Nanobody mutations at the interface with a cyanobacterial DUF6841 protein

The target is a DUF6841 domain-containing protein from Cyanophyceae, and the sequence used may be one domain of it. Its binding site spans strands, helices and loops, and mixes hydrophobic side chains with several acidic ones. The binder is a 114-residue nanobody. All structures and binding outcomes here are computed with a model, not measured.

Target sequence: MCNEIKEILNTFGAYIQAFNSLEPTKVLPFFHLPSMLITSTEVAVMEKPIEVLGVFAILMDDLKNKNFKESQIVGSLEVQQLSDNQGQVVGVAKRFDRSDAEIEHFGFTYTLRKVEDKWKIISGVLYESETLSNSKSLV

Starting nanobody: QVQLVESGGGLVQVGGSLRLSCVVSGSGLFLRTVGWYRQAPGKRREMVADISFLGRTNYAGSVKGRFTISRDNAKKTSYLQMNNVKPEDTGVYYCRLGGARSYWGQGTQVTVSS

Here is the predicted structure of the unmutated complex.
Amino acid sequence: MCNEIKEILNTFGAYIQAFNSLEPTKVLPFFHLPSMLITSTEVAVMEKPIEVLGVFAILMDDLKNKNFKESQIVGSLEVQQLSDNQGQVVGVAKRFDRSDAEIEHFGFTYTLRKVEDKWKIISGVLYESETLSNSKSLV
Amino acid sequence: QVQLVESGGGLVQVGGSLRLSCVVSGSGLFLRTVGWYRQAPGKRREMVADISFLGRTNYAGSVKGRFTISRDNAKKTSYLQMNNVKPEDTGVYYCRLGGARSYWGQGTQVTVSS
């Protein structure tokens, strides 16, 4: 496994741990500015630190109301280095409450850009997890 | 299969308040935008308000400052708080769940009387 793949994995793992704290300020350092979060119904562009904090405050408040304990990765992550300074992480996560019941699960595709020797998240695509089961090659 | 059920409609006096609810089955509101639309007799269905999964809201100009949309993802429910209602707010209110496909509820009648 190349050194950059390990760095991308370590960065993503640290981001997940920071997210589990439900403190928006803990995830802010992981984000490129600008960056974006994408779902099937919206694109949230985050150009300034306050916008990252605002988006994550909403997401984390939602999880607090669900008695969130942690996120867990299902199976393995797919990690790719796309260039000297571009990377990608694809996977499925489950979120659990403090009774260890699953509260939600979803697929994700994160892209990262290396800036000043640090990998930063520049986009996150979140989707319903069944969309990953039927991928096909393009010819 | 996704189902949406609206409730809370009824008769309300001009200047009064009413709260509509929309309960969504299955995965609920996760990753989706939920919105409220209304249709008055003889008119097209029009957007009233929507709220995205990431919390961004949009309001029709005619209701801005009087209506508030919210969502409770744990309860799989969207709310429309209608304050200072006017005769023009009379109509059937429909909940809509957006995404790759749109889903609609059956509607709930709101009637504003003087």

Residues are numbered sequentially along each chain, not by an antibody scheme, and mutations always refer to the nanobody. In the starting design, CDR1 lies against target T41, E104, F106, L126, Y127 and E128. CDR2 engages target E42, V43 and L59, while framework residues N73 and A74 reach target D62 and K66. Each candidate is made from the running best, initially the starting design, and compared with it.

1. A100R, in CDR3, gives a far poorer predicted binder. The original alanine only grazes target S40, so the mutation has little direct contact to disrupt. Arginine is much longer and positively charged, but the model cannot place this candidate reliably, and the contacts do not explain the loss. The starting design remains the running best.

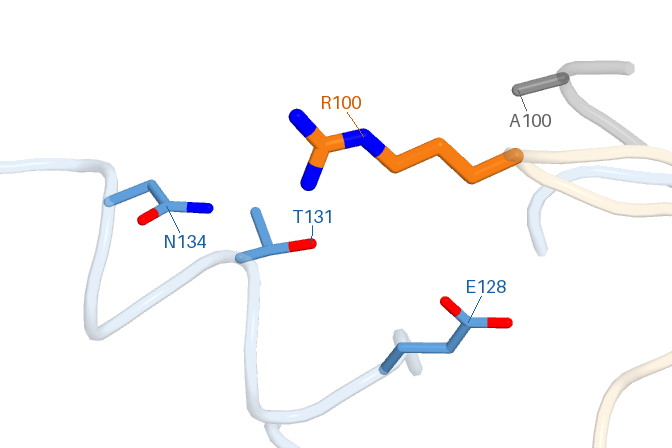
A100R near target E128, T131 and N134, with the old side chain in gray, the new one in orange and target residues in blue. Here and below, any dashes link polar atoms that lie close in one sampled model; the text follows the consensus of the predictions, so the two can differ.

2. With F30Y+R32T in CDR1 and S52K in CDR2, predicted affinity is much lower. Before mutation, F30 rests against target E104 and F106, R32 forms a salt bridge with target E128, and S52 hydrogen-bonds to target E42. The candidate adds a hydroxyl to the ring, removes the charge behind the salt bridge and replaces a compact donor with a long one. Its binding mode is uncertain, and no single mutation can be blamed. None is kept.

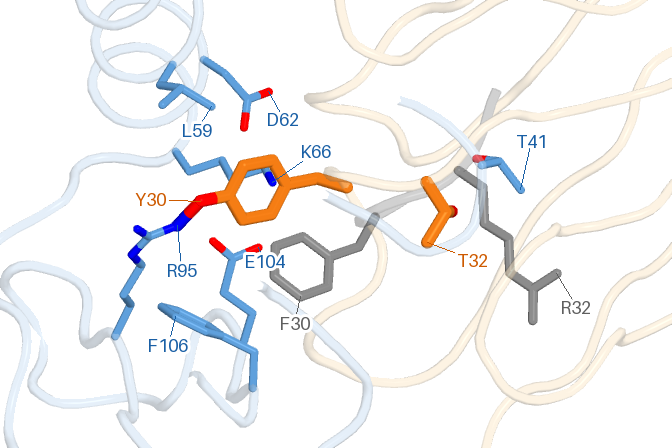
F30Y+R32T, with target T41, L59, D62, K66, R95, E104 and F106.

3. L54V, in CDR2, sharply lowers predicted affinity. L54 makes a backbone hydrogen bond to target E42 and nestles against both E42 and L59. Valine is also hydrophobic, but it is shorter and branches closer to the backbone, so it may fill this space poorly. No dependable complex emerges to confirm that reading, and leucine stays.

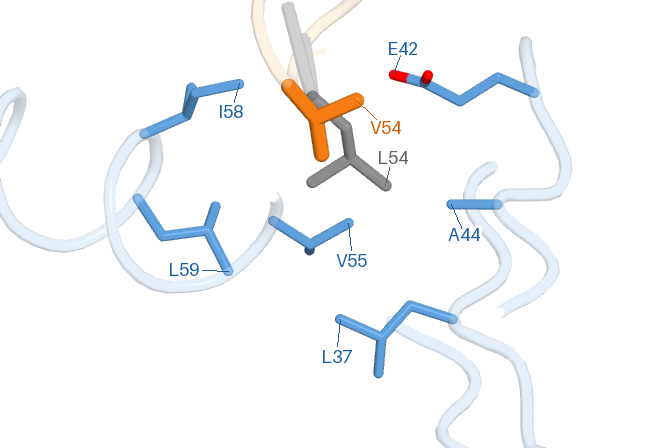
L54V laid onto the earlier design's pose, with target L37, E42, A44, V55, I58 and L59.

4. The CDR2 mutation R56W yields a poorer predicted binder. R56 donates a hydrogen bond to the backbone of target V43. In the candidate, the nanobody adopts a different pose, and the tryptophan lies against target E104 instead. A rigid, bulky ring may fit the original position less easily than a flexible polar chain. The mutation is dropped.

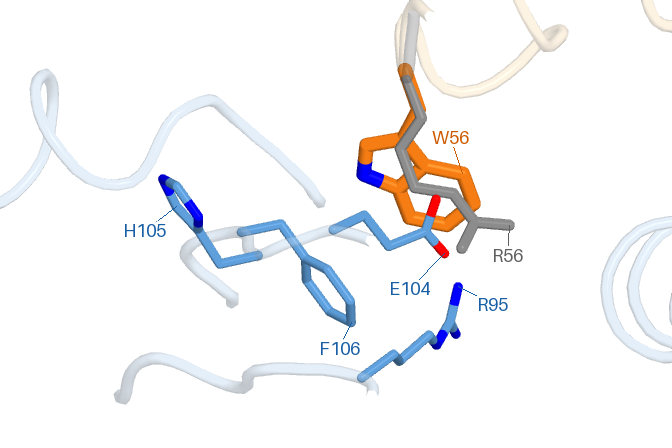
R56W, with the old binder laid onto the new pose, beside target R95, E104, H105 and F106.

5. For F30L+R56P+G99Y, which spans all three CDRs, predicted affinity falls steeply. F30L removes the aromatic ring that meets target E104 and F106. R56P removes the donor to the target V43 backbone and constrains CDR2, while G99Y puts a large ring where glycine only skims target S40 and T41. Any of these could contribute, and the resulting structure is too uncertain to distinguish among them. The running best is unchanged.

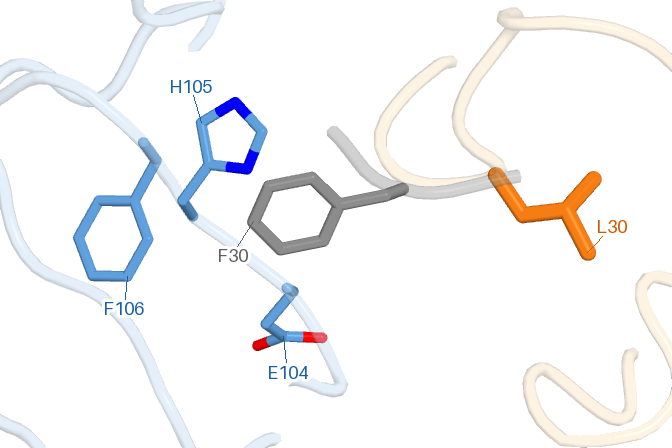
F30L laid onto the earlier design's pose, with target E104, H105 and F106.

6. T33L, in CDR1, gives a better predicted binder. T33 touches target T41 and forms hydrogen bonds to it, including through the backbone. L33 keeps only the nonpolar contact, while in CDR3 A100 gains a backbone hydrogen bond to target E128. The polar bonds at position 33 thus appear dispensable, and leucine may seat the loops more favorably. This candidate becomes the running best.

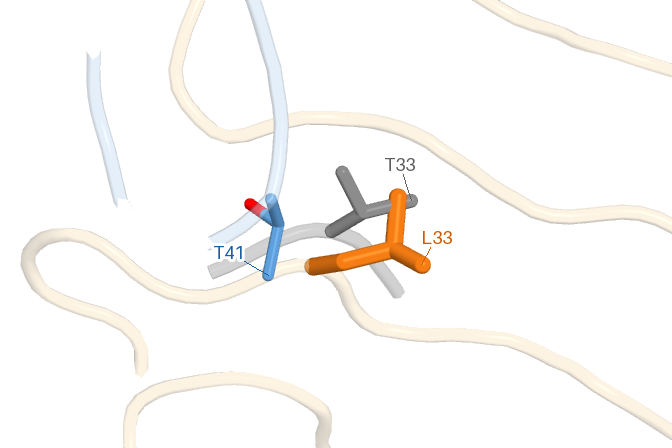
T33L beside target T41.

7. A100R, now made alongside L33, lowers predicted affinity. R100 lies against target E128, but the backbone hydrogen bond that A100 makes to that residue disappears. Despite the opposite charges, no salt bridge forms. The new contact probably fails to repay the lost bond, and the mutation is not retained here.

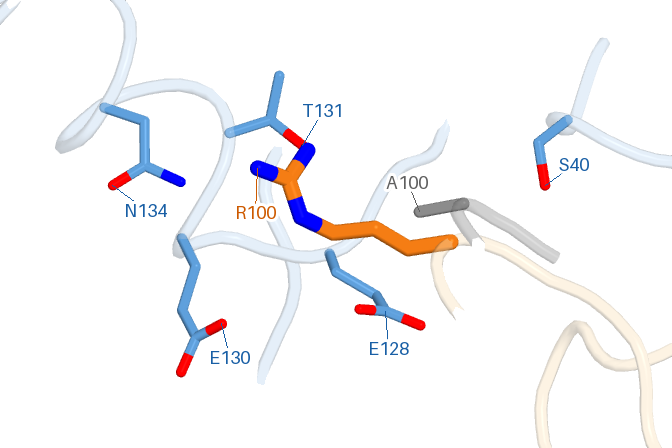
A100R with target S40, E128, E130, T131 and N134.

8. With F53M in CDR2, the candidate is a much poorer predicted binder. F53 makes a backbone hydrogen bond to target E42 and rests against target L59. Methionine preserves the hydrophobic character but trades a flat ring for a flexible chain. The model finds no convincing placement in this background, leaving the cause unclear. The T33L design continues as the running best.

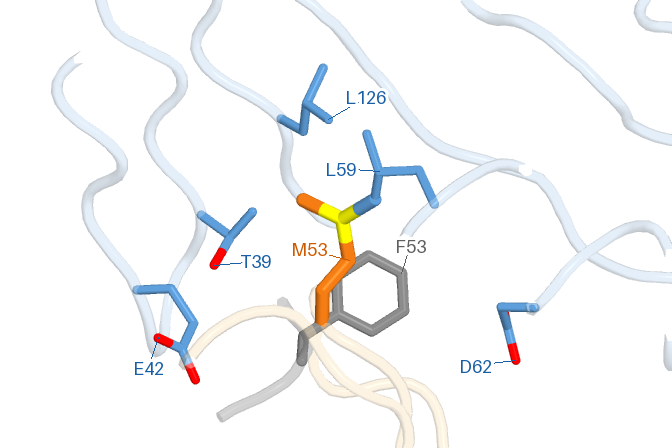
F53M with target T39, E42, L59, D62 and L126.

9. R56K+G98L+A100Q, in CDR2 and CDR3, leaves predicted affinity essentially unchanged. In the running best, R56 forms a salt bridge with target E42, whereas K56 holds no lasting contact. L54 also loses its contact with target V55. In exchange, L98 settles against target T41, which glycine only brushes, and Q100 keeps the backbone hydrogen bond to target E128 while adding close contact with it. Gains and losses may cancel, and the mutations are not carried forward.

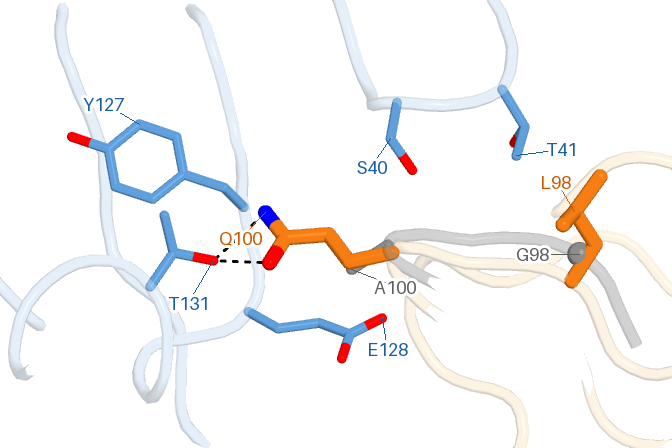
A100Q+G98L with target S40, T41, Y127, E128 and T131.

10. Predicted affinity with F53S, in CDR2, is far lower. Serine could in principle keep the backbone hydrogen bond to target E42, but it is too small and polar to replace the ring against target L59. Loss of that hydrophobic contact is a plausible cause, although the candidate has no reliable pose to inspect. It is set aside.

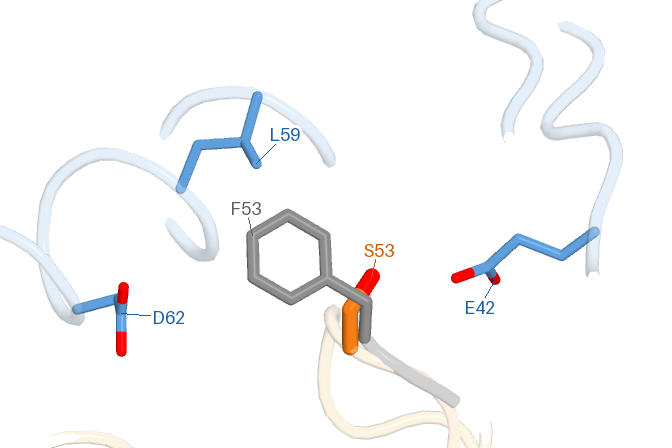
F53S laid onto the earlier design's pose, with target E42, L59 and D62.

11. S52F, also in CDR2, produces a far poorer predicted binder. S52 sits close against target E42 and hydrogen-bonds to it. Phenylalanine has no hydroxyl and needs much more room, so it probably removes the bond and crowds the carboxylate. The model does not settle on a complex, and the mutation is discarded.

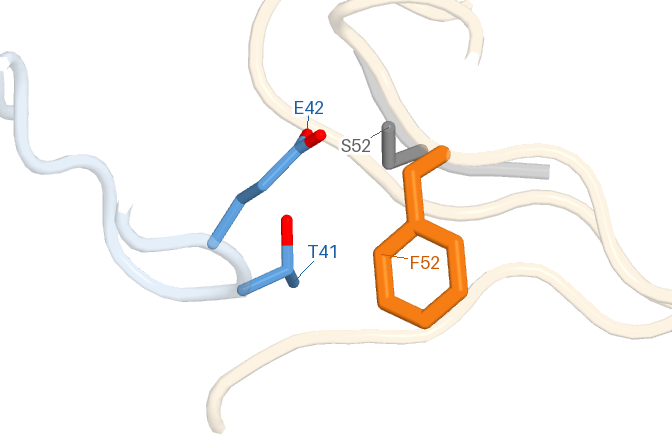
S52F beside target T41 and E42.

12. Combining S52T+F53M in CDR2 with A100R in CDR3 raises predicted affinity. T52 preserves serine's hydrogen bond and close contact with target E42. M53, like phenylalanine, bonds to E42 through the backbone and touches target L59. R100 now keeps the backbone hydrogen bond to target E128 and also lies along E128 and E130, while L31 in CDR1 gains contact with target T39. F53M and A100R each lower predicted affinity alone, so their effects appear to depend on context. S52T is never tested alone and cannot be given the credit. All three enter the running best.

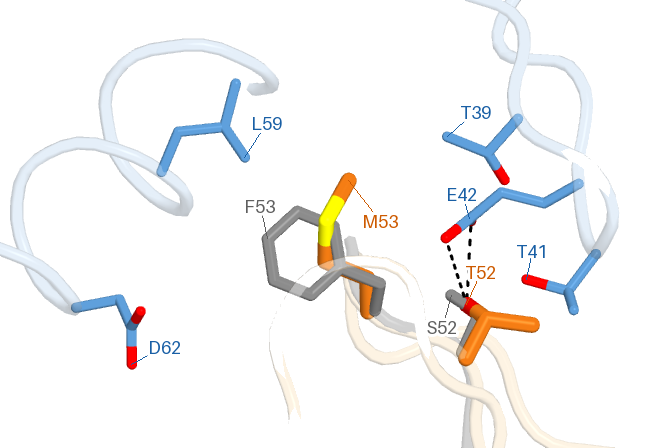
F53M+S52T with target T39, T41, E42, L59 and D62.

13. R100Y, in CDR3, makes the candidate a much poorer predicted binder. It removes the arginine that runs along target E128 and E130 and bonds to E128 through the backbone. A stiff, neutral ring may suit this acidic surface less well than a flexible chain, though the structure is too uncertain to show it. R100 is kept.

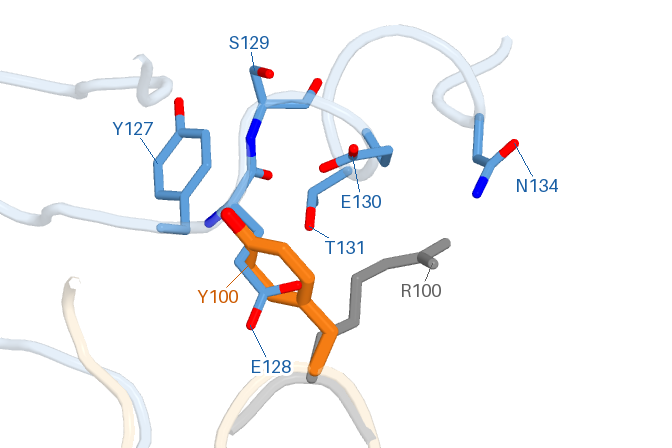
R100Y laid onto the earlier design's pose, with target Y127, E128, S129, E130, T131 and N134.

14. With G98R in CDR3, predicted affinity is higher. Both glycine and arginine make only glancing contact with target T41, so direct contacts do not explain the gain. The added positive charge may complement the acidic site from a distance, or replacing glycine may stiffen the loop. The candidate becomes the running best.

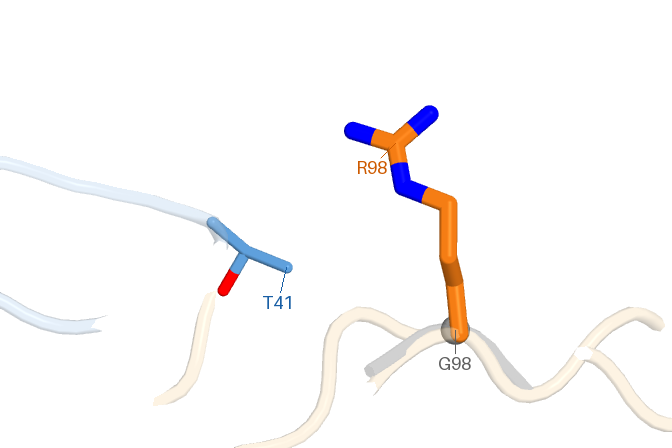
G98R near target T41.

15. L54M, in CDR2, leads to much lower predicted affinity. M54 keeps the backbone hydrogen bond and contact with target E42, but it leaves target V55 and L59 for L37 and A44. The neighboring M53 also loses target L59, although L31 gains contact with target E128. CDR2 appears to lose its hold on the hydrophobic helix face. Together with L54V, this suggests that leucine's particular shape matters, and the mutation is rejected.

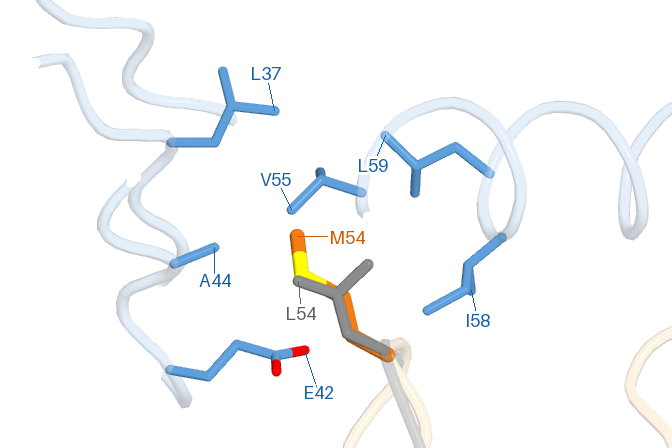
L54M with target L37, E42, A44, V55, I58 and L59.

The best design overall is candidate 14, which carries T33L+S52T+F53M+G98R+A100R. It is a far better predicted binder than the starting nanobody, and its interface is modelled with confidence.

Final nanobody: QVQLVESGGGLVQVGGSLRLSCVVSGSGLFLRLVGWYRQAPGKRREMVADITMLGRTNYAGSVKGRFTISRDNAKKTSYLQMNNVKPEDTGVYYCRLRGRRSYWGQGTQVTVSS

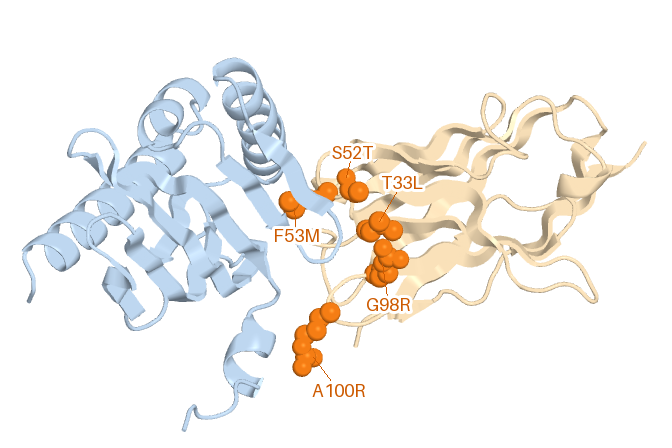
The whole final complex, with the target in pale blue, the nanobody in pale orange and the side chains that differ from the start as orange spheres.

For this target, the predictions favor a CDR2 that grips both target E42 and the hydrophobic helix face at V55 and L59. That calls for a small hydroxyl-bearing residue at nanobody position 52, a hydrophobic one at 53 and leucine at 54, with the backbone at 53 and 54 bonding to E42. Methionine at 53 is favored only in the company of T52 and R100. Arginine at 56 reaches the backbone of target V43, although lysine is tolerated in one combination.

In CDR1, leucine is preferred to threonine at 33, against target T41. The best design also keeps F30 against target E104 and F106, L31 against target T39, L126 and Y127, R32 paired with target E128, and framework N73 bonded to target D62, though none of these is tested alone. In CDR3, the predictions favor arginine at 98 and, in a context that preserves its backbone hydrogen bond to target E128, at 100. They disfavor phenylalanine at 52, serine at 53, valine or methionine at 54, tryptophan at 56 and tyrosine at 100.